# Editing a minibinder against an arsenate reductase family protein

The target is an arsenate reductase family protein.

Target sequence: MALDFYWYPKCGTCRKAKKWLEDHGKEINGIHIAEQPPSKEKLKELYEKSGLELKKFFNTSGQKYRELGLKDKLQSMSEDEQLELLASDGMLIKRPITTDGSKVTVGFKEDQFKTYWL

Starting binder: SDAFDLLNGDMDDITIAMIRQFRRIFDRRGAPDLFERAMREIQRRDDDDGLTYDDIERILRRYLRRL

Backbone model:
């Protein structure tokens, strides 16, 4: 069963995660977060299944995050507003996001990937 | 640097450019090992909570002050 893999191809972390999955025999369905940005509804589903705080879904070291001043604004925004913001610009989304439809990981940590995807 | 290479592709261009400017400074000051230590701290903390541009710059400046 192929994993859905939300990524940005120029992202080195994304490429490393993709290679790691392929080297371990996983098929992946790559979804380019800028060209095919996930809908608000998809982001809500991923967030709810992840068990993570919603702030973990933001690319906090990214230019767009900094330009919008989100470090100071996120805590005053509702979860609905934050999901709408993430859906508005795929460059705000922390990547990669990996899912089989039940489990979700955000980012790449080799020990976490071994636990979740092997 | 191994730590920088791991973070490089996850960051937007402006953060990468800032880190590269710091790397050049550490290199010119003869302290590339100190830059690597700073980047390992950045990687650890980014893994835990996610760092902003300003967080990363602050860490790099703190290590630079040791020179």
């Amino acid at each position: 069963m192929a994993l859905d893999f939300y990524w940005y191809p120029k992202c080195g972390t994304c490429r490393k995660a993709k290679k790691w999955l392929e080297d371990h025999g996983k098929e992946i369905n790559g979804i380019h977060i800028a060209e095919q940005p996930p809908s608000k509804e998809k982001l809500k589903e991923l967030y709810e299944k992840s068990g993570l705080e919603l702030k973990k879904f933001f690319n906090t070291s990214g230019q767009k995050y900094r330009e919008l001043g989100l470090k100071d604004k996120l805590q005053s925004m509702s979860e609905d507003e934050q999901l709408e913001l993430l859906a508005s610009d795929g460059m705000l989304i922390k990547r990669p996001i990996t899912t089989d439809g039940s489990k979700v990981t955000v980012g790449f940590k080799e020990d976490q990937f071994k636990t979740y995807w092997l | 640097s191994d730590a920088f290479d791991l973070l490089n592709g996850d960051m937007d261009d402006i953060t990468i450019a800032m880190i590269r400017q710091f790397r050049r400074i550490f290199d010119r000051r003869g302290a590339p090992d100190l830059f690597e230590r700073a980047m390992r701290e950045i990687q650890r903390r980014d893994d835990d909570d996610g760092l902003t541009y300003d967080d990363i710059e602050r860490i790099l400046r703190r290590y630079l002050r040791r020179l």

All structures and binding outcomes here are computed, and none has been tested by experiment.

## L6W and L51F

The L6W, L51F variant is predicted to lower affinity. Binder L6, in helix 1, only grazes target T13 and K16, while the backbone of loop residue L51 hydrogen-bonds to target T60 and S61. With larger aromatic side chains at both positions, the binder has no reliable modelled placement. Crowding is possible, but neither edit can be singled out. The starting sequence remains the working design.

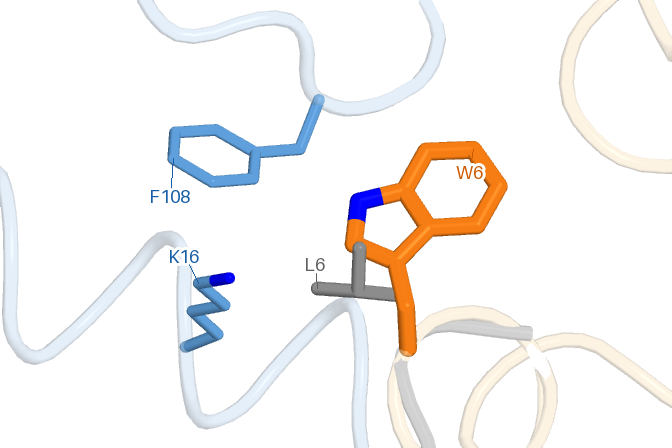
L6W overlaid on the earlier pose near target K16 and F108, with the old side chain gray, the new one orange and target residues blue. These views use one predicted model apiece and draw its polar contacts as dashes; the discussion ignores those that don't recur across predictions.

## D10I and L51K

In the D10I, L51K variant, the binder's predicted hold on the target is weaker. Binder D10, in helix 1, rests against target T13 and forms a salt bridge with K94. Isoleucine cannot make that bridge, and K51 brings positive charge toward a lysine-rich surface. Either could matter, but the new placement is too uncertain to tell. Neither edit is kept.

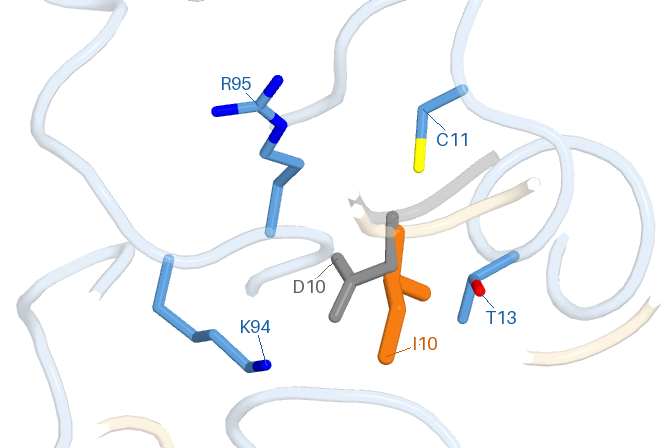
D10I overlaid on the earlier pose, with target C11, T13, K94 and R95.

## Y53F and D55N

With Y53F and D55N in place, the binder is expected to bind more loosely. Both sit in helix 4, where Y53 lies against target R66 and D55 pairs with target K71. The edits remove a hydroxyl and a negative charge, respectively, and no dependable pose emerges. Losing the salt bridge is a plausible cause, and both edits are set aside.

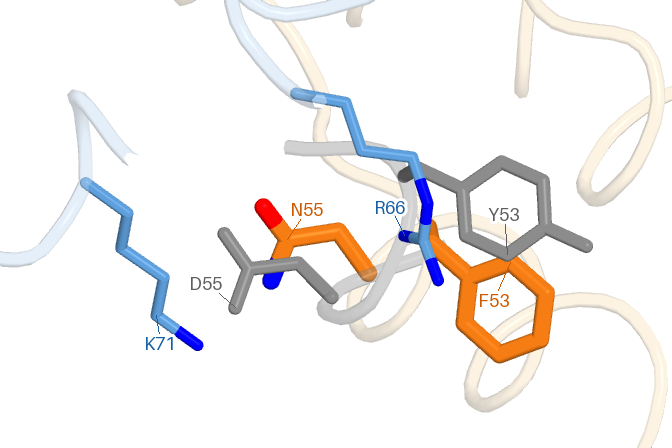
Y53F and D55N with target R66 and K71.

## D10A and L51V

D10A with L51V appears to have little effect on predicted binding. A10 gives up the bridge to target K94 and only brushes its surroundings, while V51 preserves the backbone bonds to target T60 and S61. New salt bridges, from binder D5 to target K16 and binder D47 to target K109, may compensate. The working design stays as it is.

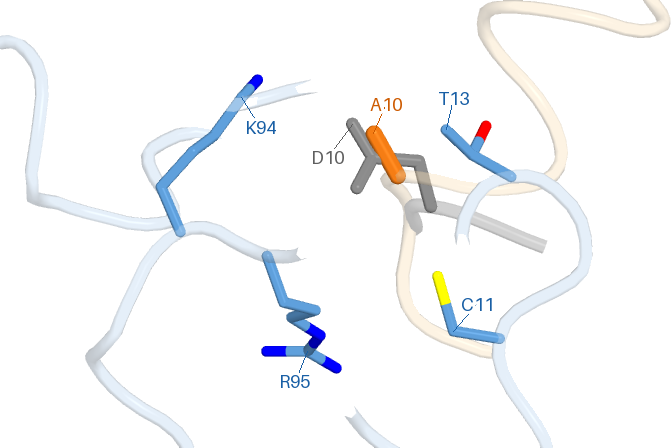
D10A with target C11, T13, K94 and R95.

## D2R and T15A

The D2R, T15A variant is a keeper, predicted to bind better. Position 2, in helix 1, makes no lasting target contact before or after. In helix 2, alanine loses the hydrogen bond from T15 to the backbone of target S61. However, binder D12 now nestles against S61 and bonds to it through its own backbone, and D10 gains a backbone bond to target K94. A smaller residue at 15 may let the neighboring loop settle, though D2R could also contribute. Both edits enter the working design.

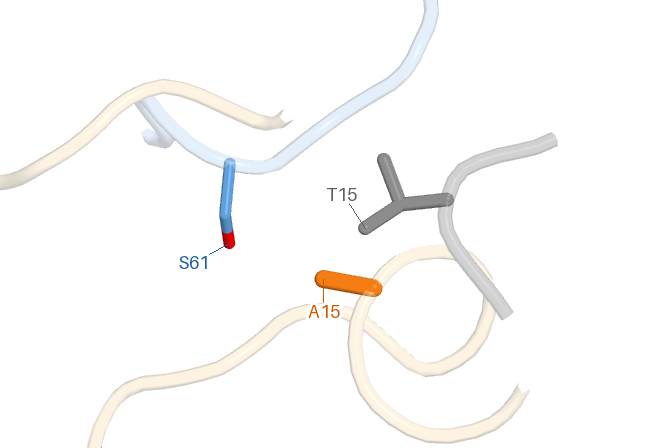
T15A beside target S61.

## D12E and D13S

Following D12E and D13S, predicted affinity decreases relative to the working design. Binder D12, in the loop before helix 2, hydrogen-bonds to target N59 and S61, lies against G62 and forms a salt bridge with R95. D13, in helix 2, bonds to the backbone of target G12. The variant cannot be placed with confidence. Glutamate keeps the charge but reaches farther, while serine is shorter and neutral, so either may upset a closely fitted network. Both aspartates stay.

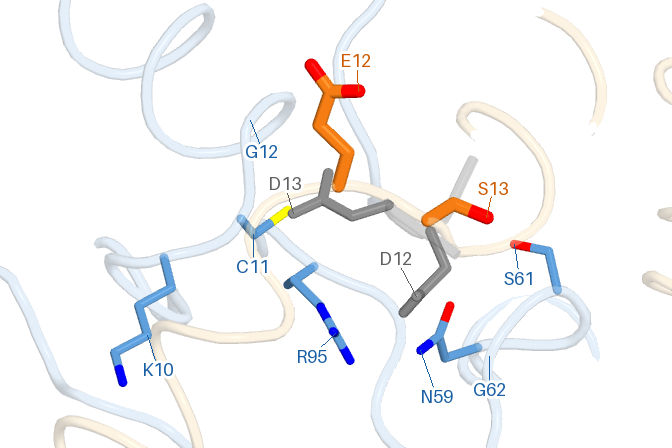
D12E and D13S overlaid on the earlier pose, with target K10, C11, G12, N59, S61, G62 and R95.

## A15N and D54W

The A15N, D54W variant is predicted to lower affinity sharply. Binder A15 makes only glancing contact with target S61, and D54, in helix 4, forms a salt bridge with target R66. Asparagine may crowd the former site, and tryptophan replaces the charge at the latter with bulk. With no trustworthy pose, these remain inferences. The pair is discarded.

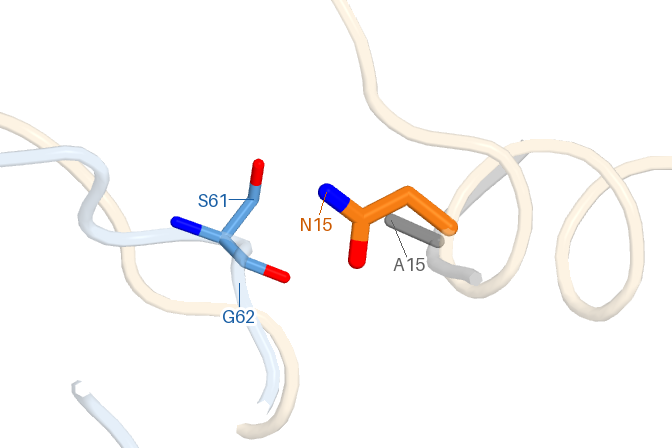
A15N overlaid on the earlier pose, near target S61 and G62.

## D10E and L51W

With D10E and L51W, the modelled hold on the target is weaker. Binder D10 now bridges to target K94 and K109 and bonds to K94 through its backbone. The longer E10 only skims these residues, despite having the same charge. W51 retains the backbone bonds to target T60 and S61, but neighboring T52 loses its packing against target Y65. A new bridge from binder D48 to target K56 evidently does not make up the difference, and neither edit is retained.

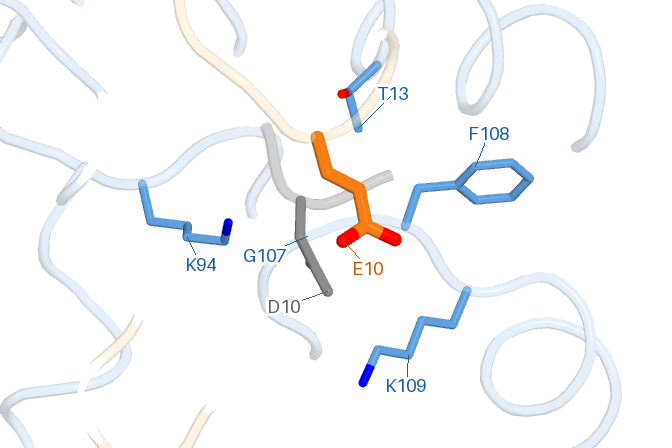
D10E with target T13, K94, G107, F108 and K109.

## N8E and M11L

Once N8E and M11L are introduced, the binder is predicted to bind much more tightly. N8, in helix 1, only brushes target T13 and K16, whereas E8 forms a salt bridge with K16 and a backbone hydrogen bond to T13. Loop residue 11 stays in light contact with target T13 and S61.

The new charge pair is the likeliest explanation, although the edits are not tested separately. The gain comes even as binder D10 loses its bonds to target K94, D47 loses its bridge to target K109, and R20 approaches the like-charged target K16. Both edits are carried forward.

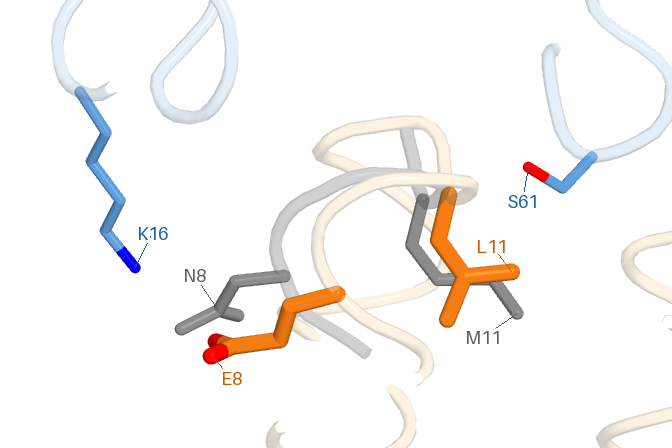
N8E and M11L with target K16 and S61.

## I14Y and G50P

I14Y with G50P appears to improve predicted binding. In helix 2, I14 lies against target G62 and Q63. Tyrosine keeps those contacts and extends to target R66, adding packing and a hydrogen bond. Loop residue G50 hardly reaches target T60, but proline fits against K55, K56 and T60 and may also stiffen the loop. Binder L51 loses its backbone bond to target S61, while D10 and D47 recover bonds to target K94 and K109, respectively. Either edit could be helping, and both join the working design.

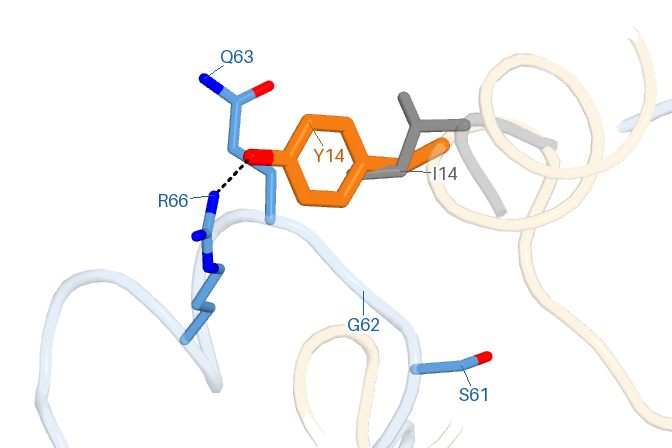
I14Y with target S61, G62, Q63 and R66.

## P50V and I56E

The P50V, I56E variant is one to drop, with far worse predicted binding. V50 touches the same target residues as proline, and position 56, in helix 4, still only grazes target S61. Binder D10 switches its bridge from target K109 to K94, and T52 leaves target Y65. These shifts hardly explain so large a loss. Valine may loosen the loop, or glutamate may disturb the binder's own hydrophobic packing.

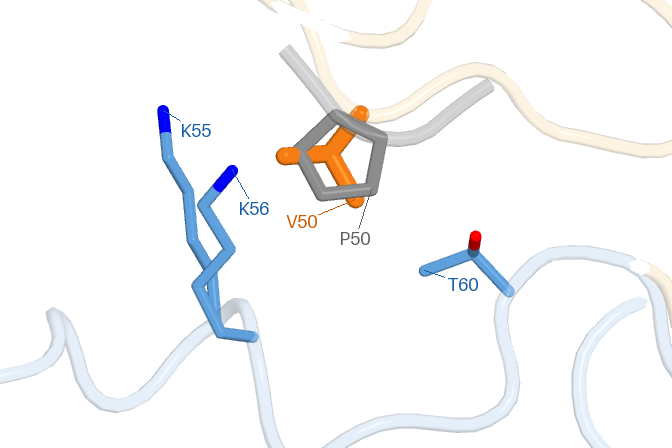
P50V with target K55, K56 and T60.

## D10Q and D49G

After D10Q and D49G, predicted affinity falls steeply. Q10 keeps the backbone bond to target K94 and lies against K109 instead of forming a salt bridge with it. G49 loses that loop position's bridge to target K55 and has no lasting contact. Packing by binder T52 on target Y65 and D54 on target R66 also disappears. Removing acidic groups from opposite a basic surface may be costly, but this pair cannot show which matters more. It is not kept.

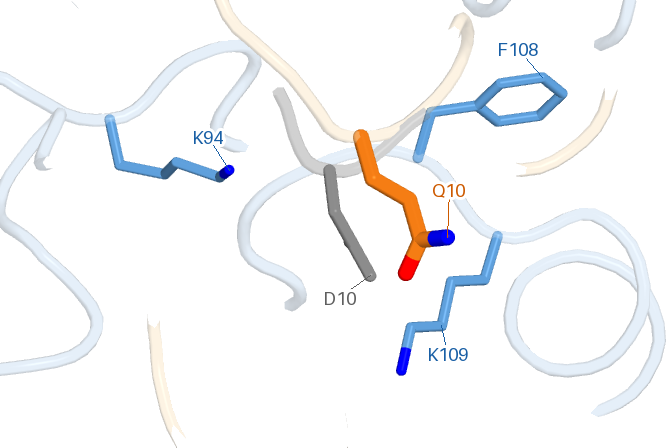
D10Q with target K94, F108 and K109.

## A15S and Y53M

The A15S, Y53M variant is predicted to reduce affinity greatly. Binder S15 restores the hydrogen bond to the backbone of target S61 that threonine once made, and M53 still lies against target R66. Binder D10 trades its bridge to target K109 for one to K94. The contacts do not account for the decline. Position 15 may prefer a small nonpolar residue, or a flat ring may suit the arginine better than flexible methionine. The working design is unchanged.

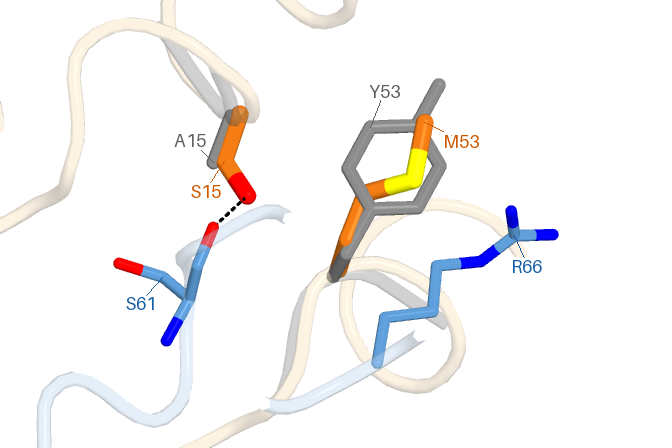
Y53M and A15S with target S61 and R66.

## D10Q and P32G

In the D10Q, P32G variant, the predicted hold on the target is stronger. Q10 again keeps its backbone bond to target K94 and rests against K109. Position 32, in helix 3, has no stable target contact as either residue, so any effect is probably indirect. The backbone bond to target T13 shifts from binder E8 to G9, which loses its bond to target F108, and binder D47 gains a backbone bond to target K56.

Both edits are kept. Position 10 evidently need not be charged, which casts suspicion on D49G in the earlier pairing.

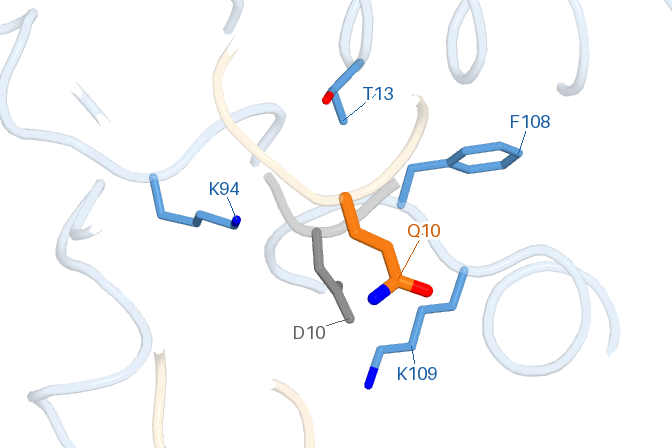
D10Q with target T13, K94, F108 and K109.

## L11F and P50D

With L11F and P50D, the binder is expected to bind more loosely. F11 retains the backbone bond that L11 now makes to target T13 and adds contact with S61. D50 exchanges proline's packing for a salt bridge to target K55, but binder D49 loses its own bridge to that lysine. Binder T52 also leaves target Y65. The new acid seems merely to take over an existing partner at the cost of proline's fit, though F11 may share responsibility. Neither edit is adopted.

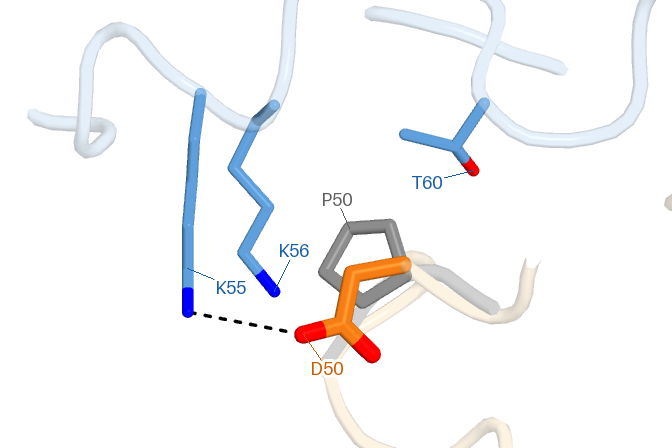
P50D with target K55, K56 and T60.

## Y53F and R66Q

Y53F with R66Q appears to leave predicted binding about the same. F53 lies against target R66 as tyrosine does. The binder's own R66, in helix 4, makes no persistent target contact, and neither does its replacement. The hydroxyl at 53 therefore seems dispensable. That points to D55N in the earlier pairing, although the surrounding sequence has since changed. The working design stands.

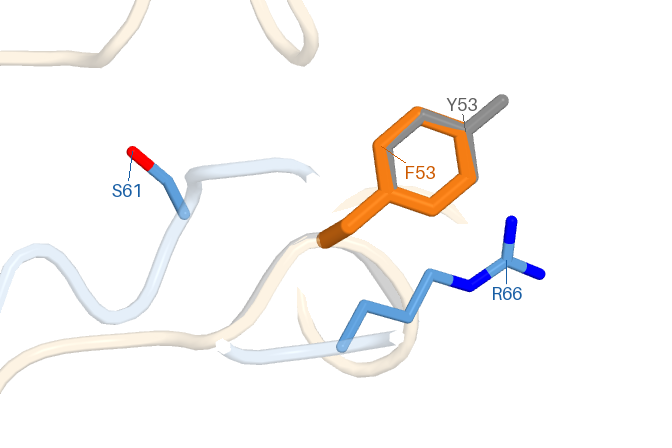
Y53F with target S61 and R66.

## L34Q and D49G

The L34Q, D49G variant is set aside, as it is predicted to bind worse. Position 34, in helix 3, has no sustained target contact either way, while G49 again forfeits the bridge to target K55. Both designs containing D49G fare worse, which supports keeping the aspartate, though glutamine at 34 could also disturb the binder's fold.

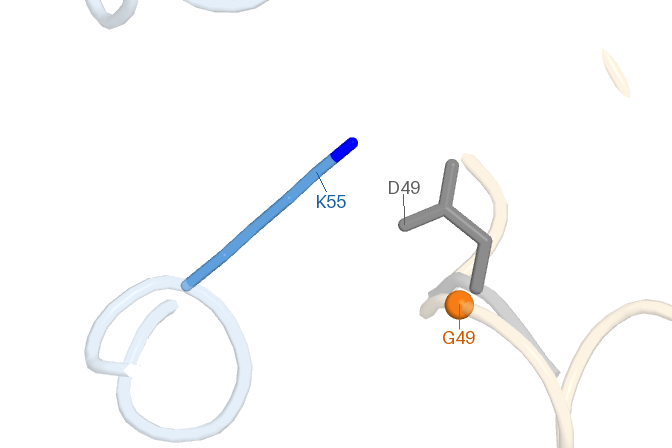
D49G beside target K55.

## What this target wants from a binder

The best design combines D2R, N8E, D10Q, M11L, I14Y, T15A, P32G and G50P. It has a confidently modelled interface and is predicted to bind far better than the starting sequence.

Final binder: SRAFDLLEGQLDDYAIAMIRQFRRIFDRRGAGDLFERAMREIQRRDDDDPLTYDDIERILRRYLRRL

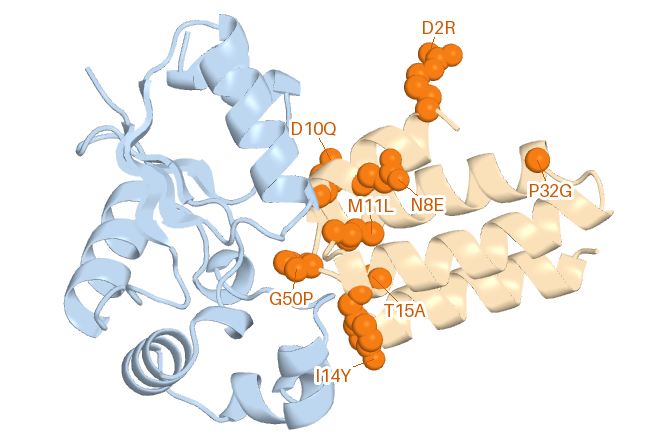
The final complex, with the target pale blue, the binder pale orange and side chains that differ from the start as orange spheres.

Because the edits come in pairs, preferences at single positions are inferences. The predictions favor well-placed acids facing the target's basic residues: binder E8 with K16, D12 with R95, D47 with K109, D49 with K55, D54 with R66 and D55 with K71. Binder D12 and D13 also supply short side chains for hydrogen bonds to target N59 and G12. At binder position 10, neutral glutamine serves, with its backbone bonded to target K94.

The predictions also favor close packing around the target's stretch from K55 to R66. On the binder, that means tyrosine at 14, an aromatic ring at 53, proline at 50 and a small alanine at 15. The backbone of binder position 51 bonds to target T60 and S61, and leucine or valine there seems compatible.

The changes to avoid, by these predictions, are removing the acids at binder positions 49, 54 or 55, altering the D12 and D13 pair, replacing P50, and putting a bulky or positive side chain at 51. An added hydrogen bond or salt bridge is no guarantee of better predicted binding, especially when it displaces a neighbor's contact.